The target is a leucine-rich repeat protein from Leptospira.

Target sequence: MDSFDFLSYLSNQIVTLFLGPTNSKKPNLRFLETFRNLRDLQIDGHNKNIEVISKLLEIQNLTLRSITSLDISFLSFLEELKNLNIKLGGISDLSAISGMKRIQYLELWQIRKLEDIGVISSLQGLREFFLQSLPNVSKIPSLEKSENLKTIRLENMKGLKDFKFLSDAPALEKFIFVDSNSQDPKDLLPLFKNKSLKEARVGFGSDKKNKVFRDYLNQYNLIECW

Starting nanobody, numbered sequentially along the chain: QVQLQESGGGLVQAGGSLRLSCAASGNKYPLPNMGWYRQAPGKEREFVAAIPKDILIAYADSVKGRFTISRDNAKNTVYLQMNSLKPEDTAVYYCASLDKGYWGQGTQVTVSS

Here is the predicted structure of the unmutated complex.
Amino acid sequence: MDSFDFLSYLSNQIVTLFLGPTNSKKPNLRFLETFRNLRDLQIDGHNKNIEVISKLLEIQNLTLRSITSLDISFLSFLEELKNLNIKLGGISDLSAISGMKRIQYLELWQIRKLEDIGVISSLQGLREFFLQSLPNVSKIPSLEKSENLKTIRLENMKGLKDFKFLSDAPALEKFIFVDSNSQDPKDLLPLFKNKSLKEARVGFGSDKKNKVFRDYLNQYNLIECW
Amino acid sequence: QVQLQESGGGLVQAGGSLRLSCAASGNKYPLPNMGWYRQAPGKEREFVAAIPKDILIAYADSVKGRFTISRDNAKNTVYLQMNSLKPEDTAVYYCASLDKGYWGQGTQVTVSS
Repeated sequence: MDSFDFLSYLSNQIVTLFLGPTNSKKPNLRFLETFRNLRDLQIDGHNKNIEVISKLLEIQNLTLRSITSLDISFLSFLEELKNLNIKLGGISDLSAISGMKRIQYLELWQIRKLEDIGVISSLQGLREFFLQSLPNVSKIPSLEKSENLKTIRLENMKGLKDFKFLSDAPALEKFIFVDSNSQDPKDLLPLFKNKSLKEARVGFGSDKKNKVFRDYLNQYNLIECW
Repeated sequence: QVQLQESGGGLVQAGGSLRLSCAASGNKYPLPNMGWYRQAPGKEREFVAAIPKDILIAYADSVKGRFTISRDNAKNTVYLQMNSLKPEDTAVYYCASLDKGYWGQGTQVTVSS
């Protein structure tokens, strides 16, 4: 496999880097160590020496797609991280991001082994999160300390049954839940105990259920999101 | 000999868009490590974007989010889509091989306020 060492003369000028998938599963990420000015990084399927990212202290936006490594402790060094996207792959432990105060956006998509997302309650700067197709996540932690969280987006969350976290989120303004095929409208009644909520939309995959939920919105004088 | 020919430059109002093309000819083998640079009057040539080996895409800070590099290997052509153009984007834009030292002649982009 060819190296990317020839890019070293540009290391001070490159701030955005997307590394897509290759036919080889073994590109060495060590070349990233010279790119100290990176602010935006996306890596798709490349695990070898991924810990080098711990040296890239200016990263603000990170996407990890199809990452099979179970050790993401390198994330704890990224004190400037604002937007984190984790998509596919085998990551099952998010404890490395616990208490990171600058994370404003968290997106988790199709991470089959992920069960525990309790770390979300520790992200004090969080403004929005989007959870999509996480089949083994059955609980979202209390959000009563999530003082900046304004938007929650959910999609296809088959295992999620307890929605009491919606009532406790003190700054929540918008709630969207698409492909809510495993829930009934009454399961979401805690949403209407929330005093900061301004708009919501839930798609239950049934005209009958959708109508029941819209009737709840009307009863509580809330706008349906689009 | 290997030639890189830029096209698509011109005069455009601020906020507008242009798409630059760089057609390669005369190369016996593919040129995998292509990119764009620019040079404004009185300034040093600066890096804009690169697409080495079709698997890595890199941008300079001044253009991230506004410019998109892509390529069509069947046409032996590299593109730079430039959106939300600003007067400070005014420059001669050069296509280059990042590792082989081939450069195009440049195409002028002028962004008026």

The structures and effects described here come from a computational model and, however plausible, have not been checked by experiment.

## Mutant 1

What happens when the binder's CDR2 loop takes the change I57L?

Result: I57L is expected to reduce affinity sharply. Ile57 forms a backbone hydrogen bond with the target's Phe18 and rests against it, whereas the leucine mutant cannot be placed reliably on the target. Isoleucine branches at its beta carbon and favors an extended backbone, which may help it pair with this target strand. The starting design remains the baseline.

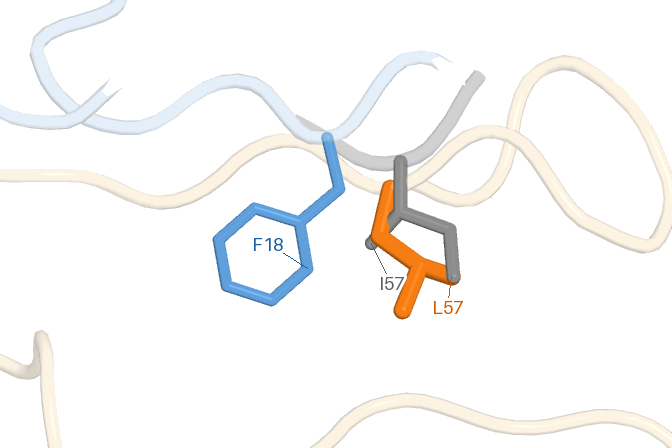
The I57L change beside the target's Phe18, with the old side chain in gray, the new one in orange and the target in blue. Throughout, dashed lines are the polar contacts of just the one model drawn; only those that persist from model to model count as bonds in the text.

## Mutant 2

How does the binder fare with A58V and Y59K together in CDR2?

Result: The modelled interface deteriorates badly. In the baseline, Ala58 touches the target's Ile14, while Tyr59 lies against the target's Thr16 and makes backbone hydrogen bonds with Val15 and Thr16. The mutant has no dependable binding position. A branched side chain at 58 or a flexible, charged one at 59 could disturb this pairing, and neither is kept.

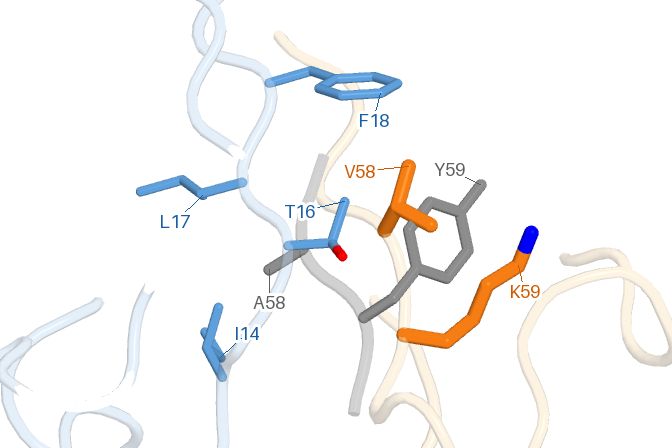
A58V and Y59K with the target's Ile14, Thr16, Leu17 and Phe18.

## Mutant 3

What does A58V do on its own?

Result: This mutant is expected to be a much weaker binder. The contact of Ala58 with the target's Ile14 gives way to an uncertain pose, so valine is enough to do the damage without Y59K. Its branching right beside the backbone may fit poorly here. Ala58 stays.

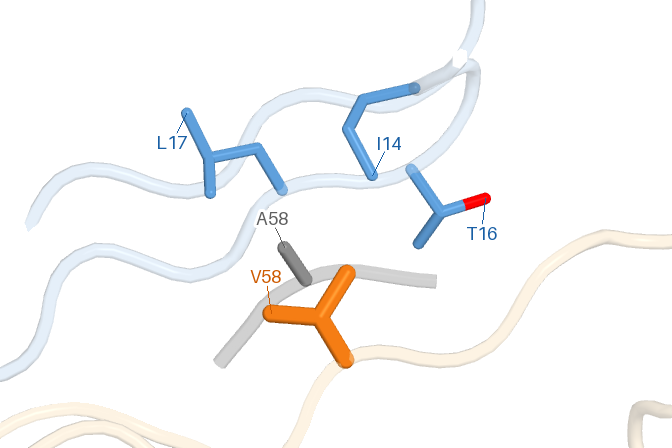
A58V near the target's Ile14, Thr16 and Leu17.

## Mutant 4

What follows from Y59F, which removes a hydroxyl group from CDR2?

Result: Y59F is predicted to stabilize the complex and joins the baseline. Like tyrosine, Phe59 lies against the target's Thr16 and keeps the backbone hydrogen bonds to Val15 and Thr16. The unchanged contacts do not explain the gain, though the ring may be easier to bury without a polar group.

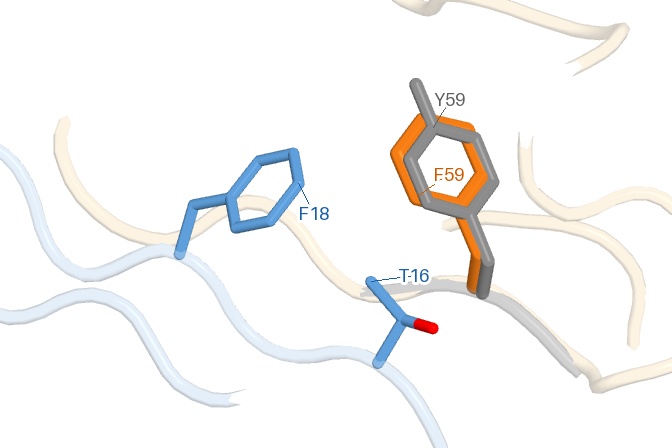
Y59F beside the target's Thr16 and Phe18.

## Mutant 5

How do the CDR2 changes P52V and L56W compare with the baseline?

Result: The pair is inferior by the score and is dropped. Val52 keeps proline's contacts with the target's Phe4 and Phe6 but loses Leu7. Leu56 sits among the target's Phe4, Leu7, Leu17, Leu19 and Phe31. Trp56 gives up Leu17, reaches Gly20, Pro27 and His46, and hydrogen-bonds to the Gly20 backbone.

Elsewhere, the binder's Tyr37 loses its hydrogen bond to the target's Tyr9, and the binder's Ile55 loses touch with the target's Phe4 and Leu19. The large indole may gain its contacts by displacing its neighbors, although this mutant cannot separate the two changes.

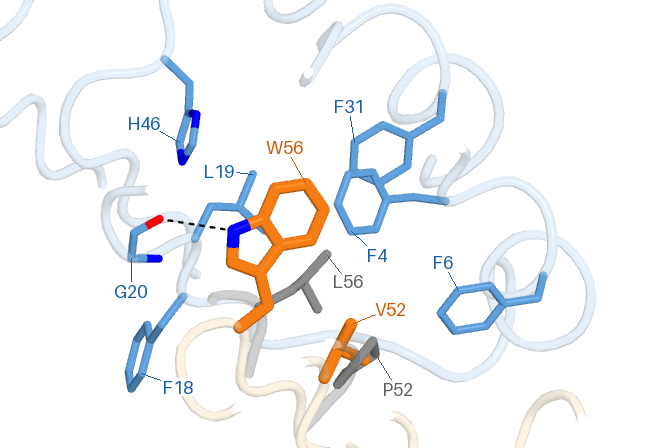
P52V and L56W with target residues including Phe4, Phe6, Leu19, Gly20, Phe31 and His46.

## Mutant 6

What is the effect of K28E, a charge reversal in CDR1?

Result: K28E is expected to enhance affinity, and it is carried forward with Y59F. Neither lysine nor glutamate at this position stays in contact with the target. The binder's Ile55 trades a contact with the target's Leu19 for one with Gly20, which hardly explains the gain. An indirect effect on loop shape or overall charge is possible.

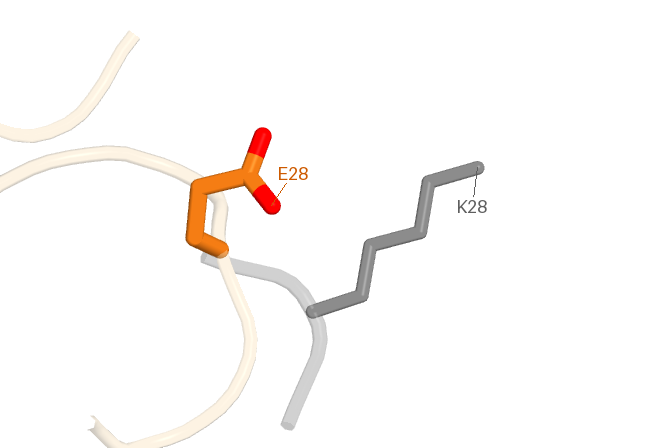
K28E, with no target residue near enough to be drawn.

## Mutant 7

How does the complex respond to L56F in CDR2?

Result: The change is predicted to destabilize the complex severely and is discarded. Leu56 nestles in the hydrophobic patch around the target's Phe4, Leu17 and Leu19, but with Phe56 the model finds no convincing arrangement. Size alone is an incomplete explanation, since the mutant with the larger tryptophan still docks. The patch seems to prefer leucine's shape to a flat ring.

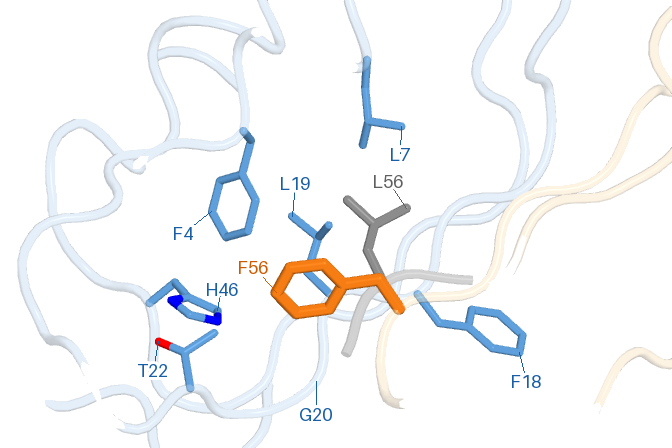
L56F among target residues including Phe4, Leu7, Phe18 and Leu19.

## Mutant 8

What happens when N33A shortens a CDR1 side chain?

Result: A large loss of affinity is expected, so Asn33 stays. It rests against Phe6 in a target helix, and the alanine mutant has no well-defined pose. The amide may supply close packing or support the binder's own loops in a way that a methyl group cannot.

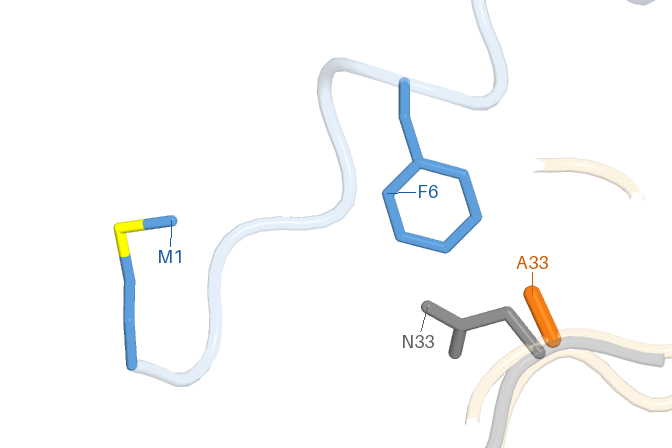
N33A near the target's Met1 and Phe6.

## Mutant 9

What comes of combining A58L with F59Y, a return to the original tyrosine?

Result: The mutant is far inferior by the score, and neither change is adopted. In the baseline, Ala58 meets the target's Ile14 and Phe59 pairs with the target's Val15 and Thr16, but the new contacts are too uncertain to describe. F59Y undoes an earlier gain, yet the starting design docks with tyrosine. The combination may be at fault, and this does not show how Leu58 behaves beside Phe59.

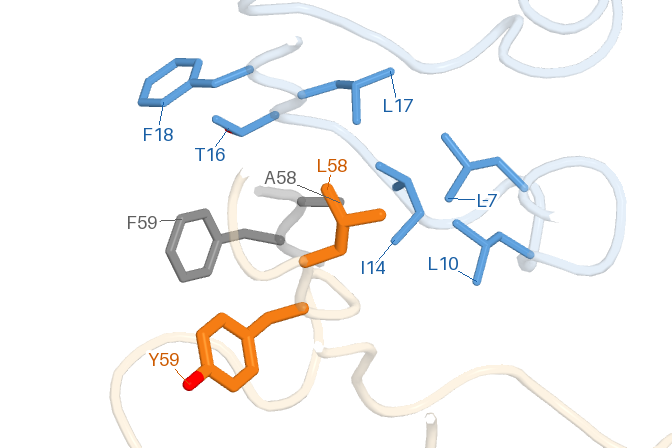
A58L and F59Y with the target's Leu7, Leu10, Ile14, Thr16, Leu17 and Phe18.

## Mutant 10

How does L56F behave alongside L98I in CDR3?

Result: The modelled interface deteriorates greatly, and the baseline stands. Leu56 normally fills the hydrophobic patch, while Leu98 touches the target's Phe6 and hydrogen-bonds through its backbone to the target's Tyr9. The mutant settles into no reliable position. L56F has that effect alone, so all this shows about L98I is that it does not compensate.

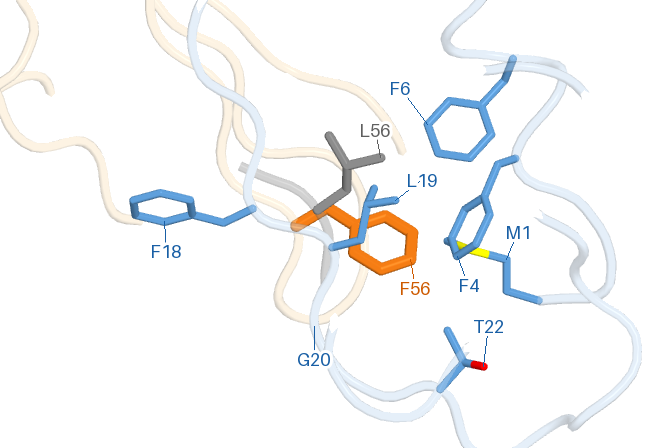
L56F with target residues including Phe4, Phe6, Phe18 and Leu19.

## Mutant 11

What do N33I in CDR1 and A58Y in CDR2 do together?

Result: They are expected to make a far weaker binder and are set aside. The baseline's Asn33 and Ala58 touch the target's Phe6 and Ile14, respectively, whereas the mutant's placement is unresolved. Losing the amide at 33 may matter, as with N33A, or a rigid tyrosine at 58 may crowd the target. Their effects cannot be told apart.

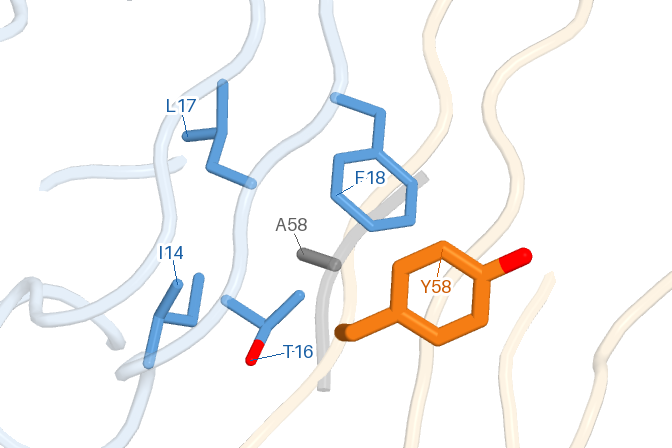
A58Y, laid onto the earlier design's pose, with the target's Ile14, Thr16, Leu17 and Phe18.

## Mutant 12

What is the effect of F59N, which swaps a CDR2 ring for a small amide?

Result: F59N is predicted to destabilize the complex strongly, so Phe59 is retained. Asparagine could in principle make the same backbone hydrogen bonds to the target's Val15 and Thr16, yet no trustworthy pose emerges. The ring lying over Thr16 probably helps hold this pairing in place.

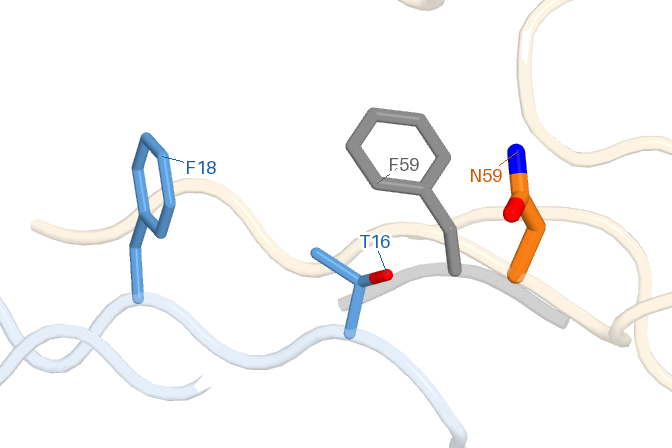
F59N beside the target's Thr16 and Phe18.

## Mutant 13

How does L56N, a polar change of similar size in CDR2, fare?

Result: Expected affinity falls steeply, and Leu56 stays. Leucine's contacts in the patch around the target's Phe4, Leu17 and Leu19 give way to an undefined interface. Burying an amide among these nonpolar side chains would probably leave its hydrogen-bonding groups without partners.

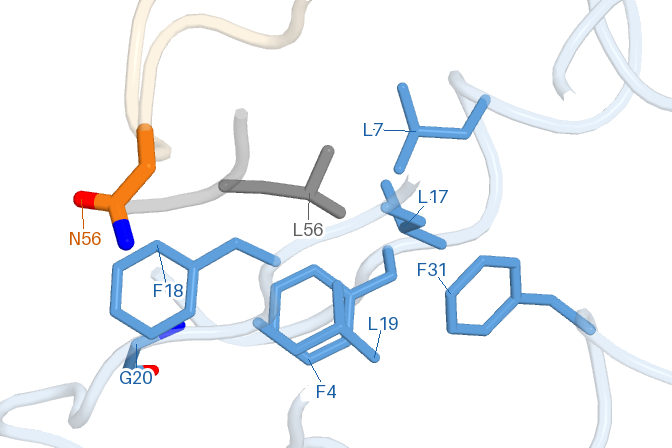
L56N among target residues including Phe4, Leu7, Leu17, Leu19 and Phe31.

## Mutant 14

What happens with F59L, which makes this CDR2 position aliphatic?

Result: The mutant is much inferior by the score and is not kept. Leu59 preserves the backbone hydrogen bonds to the target's Val15 and Thr16 and still touches Thr16. The losses lie further along CDR2, where Ile55 parts from the target's Gly20 and Leu56 from the target's Leu7 and Phe31. An aromatic ring at 59 appears to help seat the whole loop.

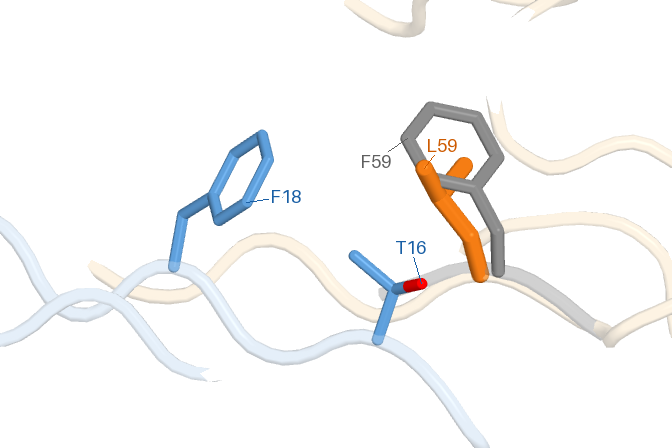
F59L beside the target's Thr16 and Phe18.

## Mutant 15

How does the binder fare with P52V and A58L together in CDR2?

Result: The modelled interface improves, and both changes enter the baseline. Where Ala58 touches only the target's Ile14, Leu58 also reaches Leu7 and Leu17. Val52 keeps the target's Phe4 and Phe6 but, unlike proline, misses Leu7. The binder's Leu56 also loses Leu7, its Phe47 loses a backbone hydrogen bond to the target's Gln13, and its Ile55 trades packing against the target's Gly20 for Leu19.

Leu58 may take over space beside Leu7 that residues 52 and 56 vacate. Each change fares poorly with a different partner and neither is tested alone, so the credit belongs to the pair.

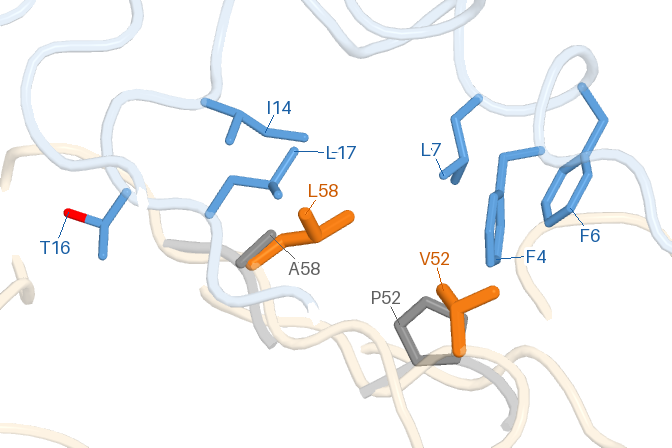
P52V and A58L with the target's Phe4, Phe6, Leu7, Ile14, Thr16 and Leu17.

## What the target favors

The best design carries K28E, P52V, A58L and Y59F. It has a confidently modelled interface and is expected to be a much stronger binder than the starting nanobody.

Its sequence is: QVQLQESGGGLVQAGGSLRLSCAASGNEYPLPNMGWYRQAPGKEREFVAAIVKDILILFADSVKGRFTISRDNAKNTVYLQMNSLKPEDTAVYYCASLDKGYWGQGTQVTVSS

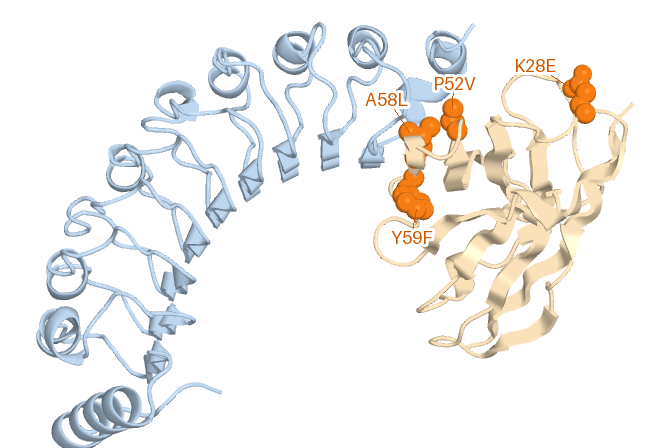
The whole final complex, with the target in pale blue, the binder in pale orange and the side chains that differ from the start as orange spheres.

The predictions favor a CDR2 that pairs backbone to backbone with the target from Val15 to Gly20, through the binder's Ile55, Ile57 and Phe59. Position 57 does best with beta-branched isoleucine, and 59 with an aromatic ring, preferably phenylalanine. The target's hydrophobic surface of Phe4, Phe6, Leu7, Ile14, Leu17 and Leu19 suits aliphatic side chains: leucine at 56, and valine at 52 together with leucine at 58.

Around this core, the predictions favor keeping the binder's Asn33 against the target's Phe6, and glutamate at binder position 28, away from the interface. The best design also retains hydrogen bonds from its Tyr37 and Leu98 backbone to the target's Tyr9, and salt bridges from its Asp61 and Lys64 to the target's Arg39 and Asp40, respectively, though none is tested in isolation.

The predictions argue against rings or an amide at 56, leucine at 57, valine at 58, nonaromatic residues at 59 and alanine at 33. Changes at 52 and 58 are best judged together with their neighbors.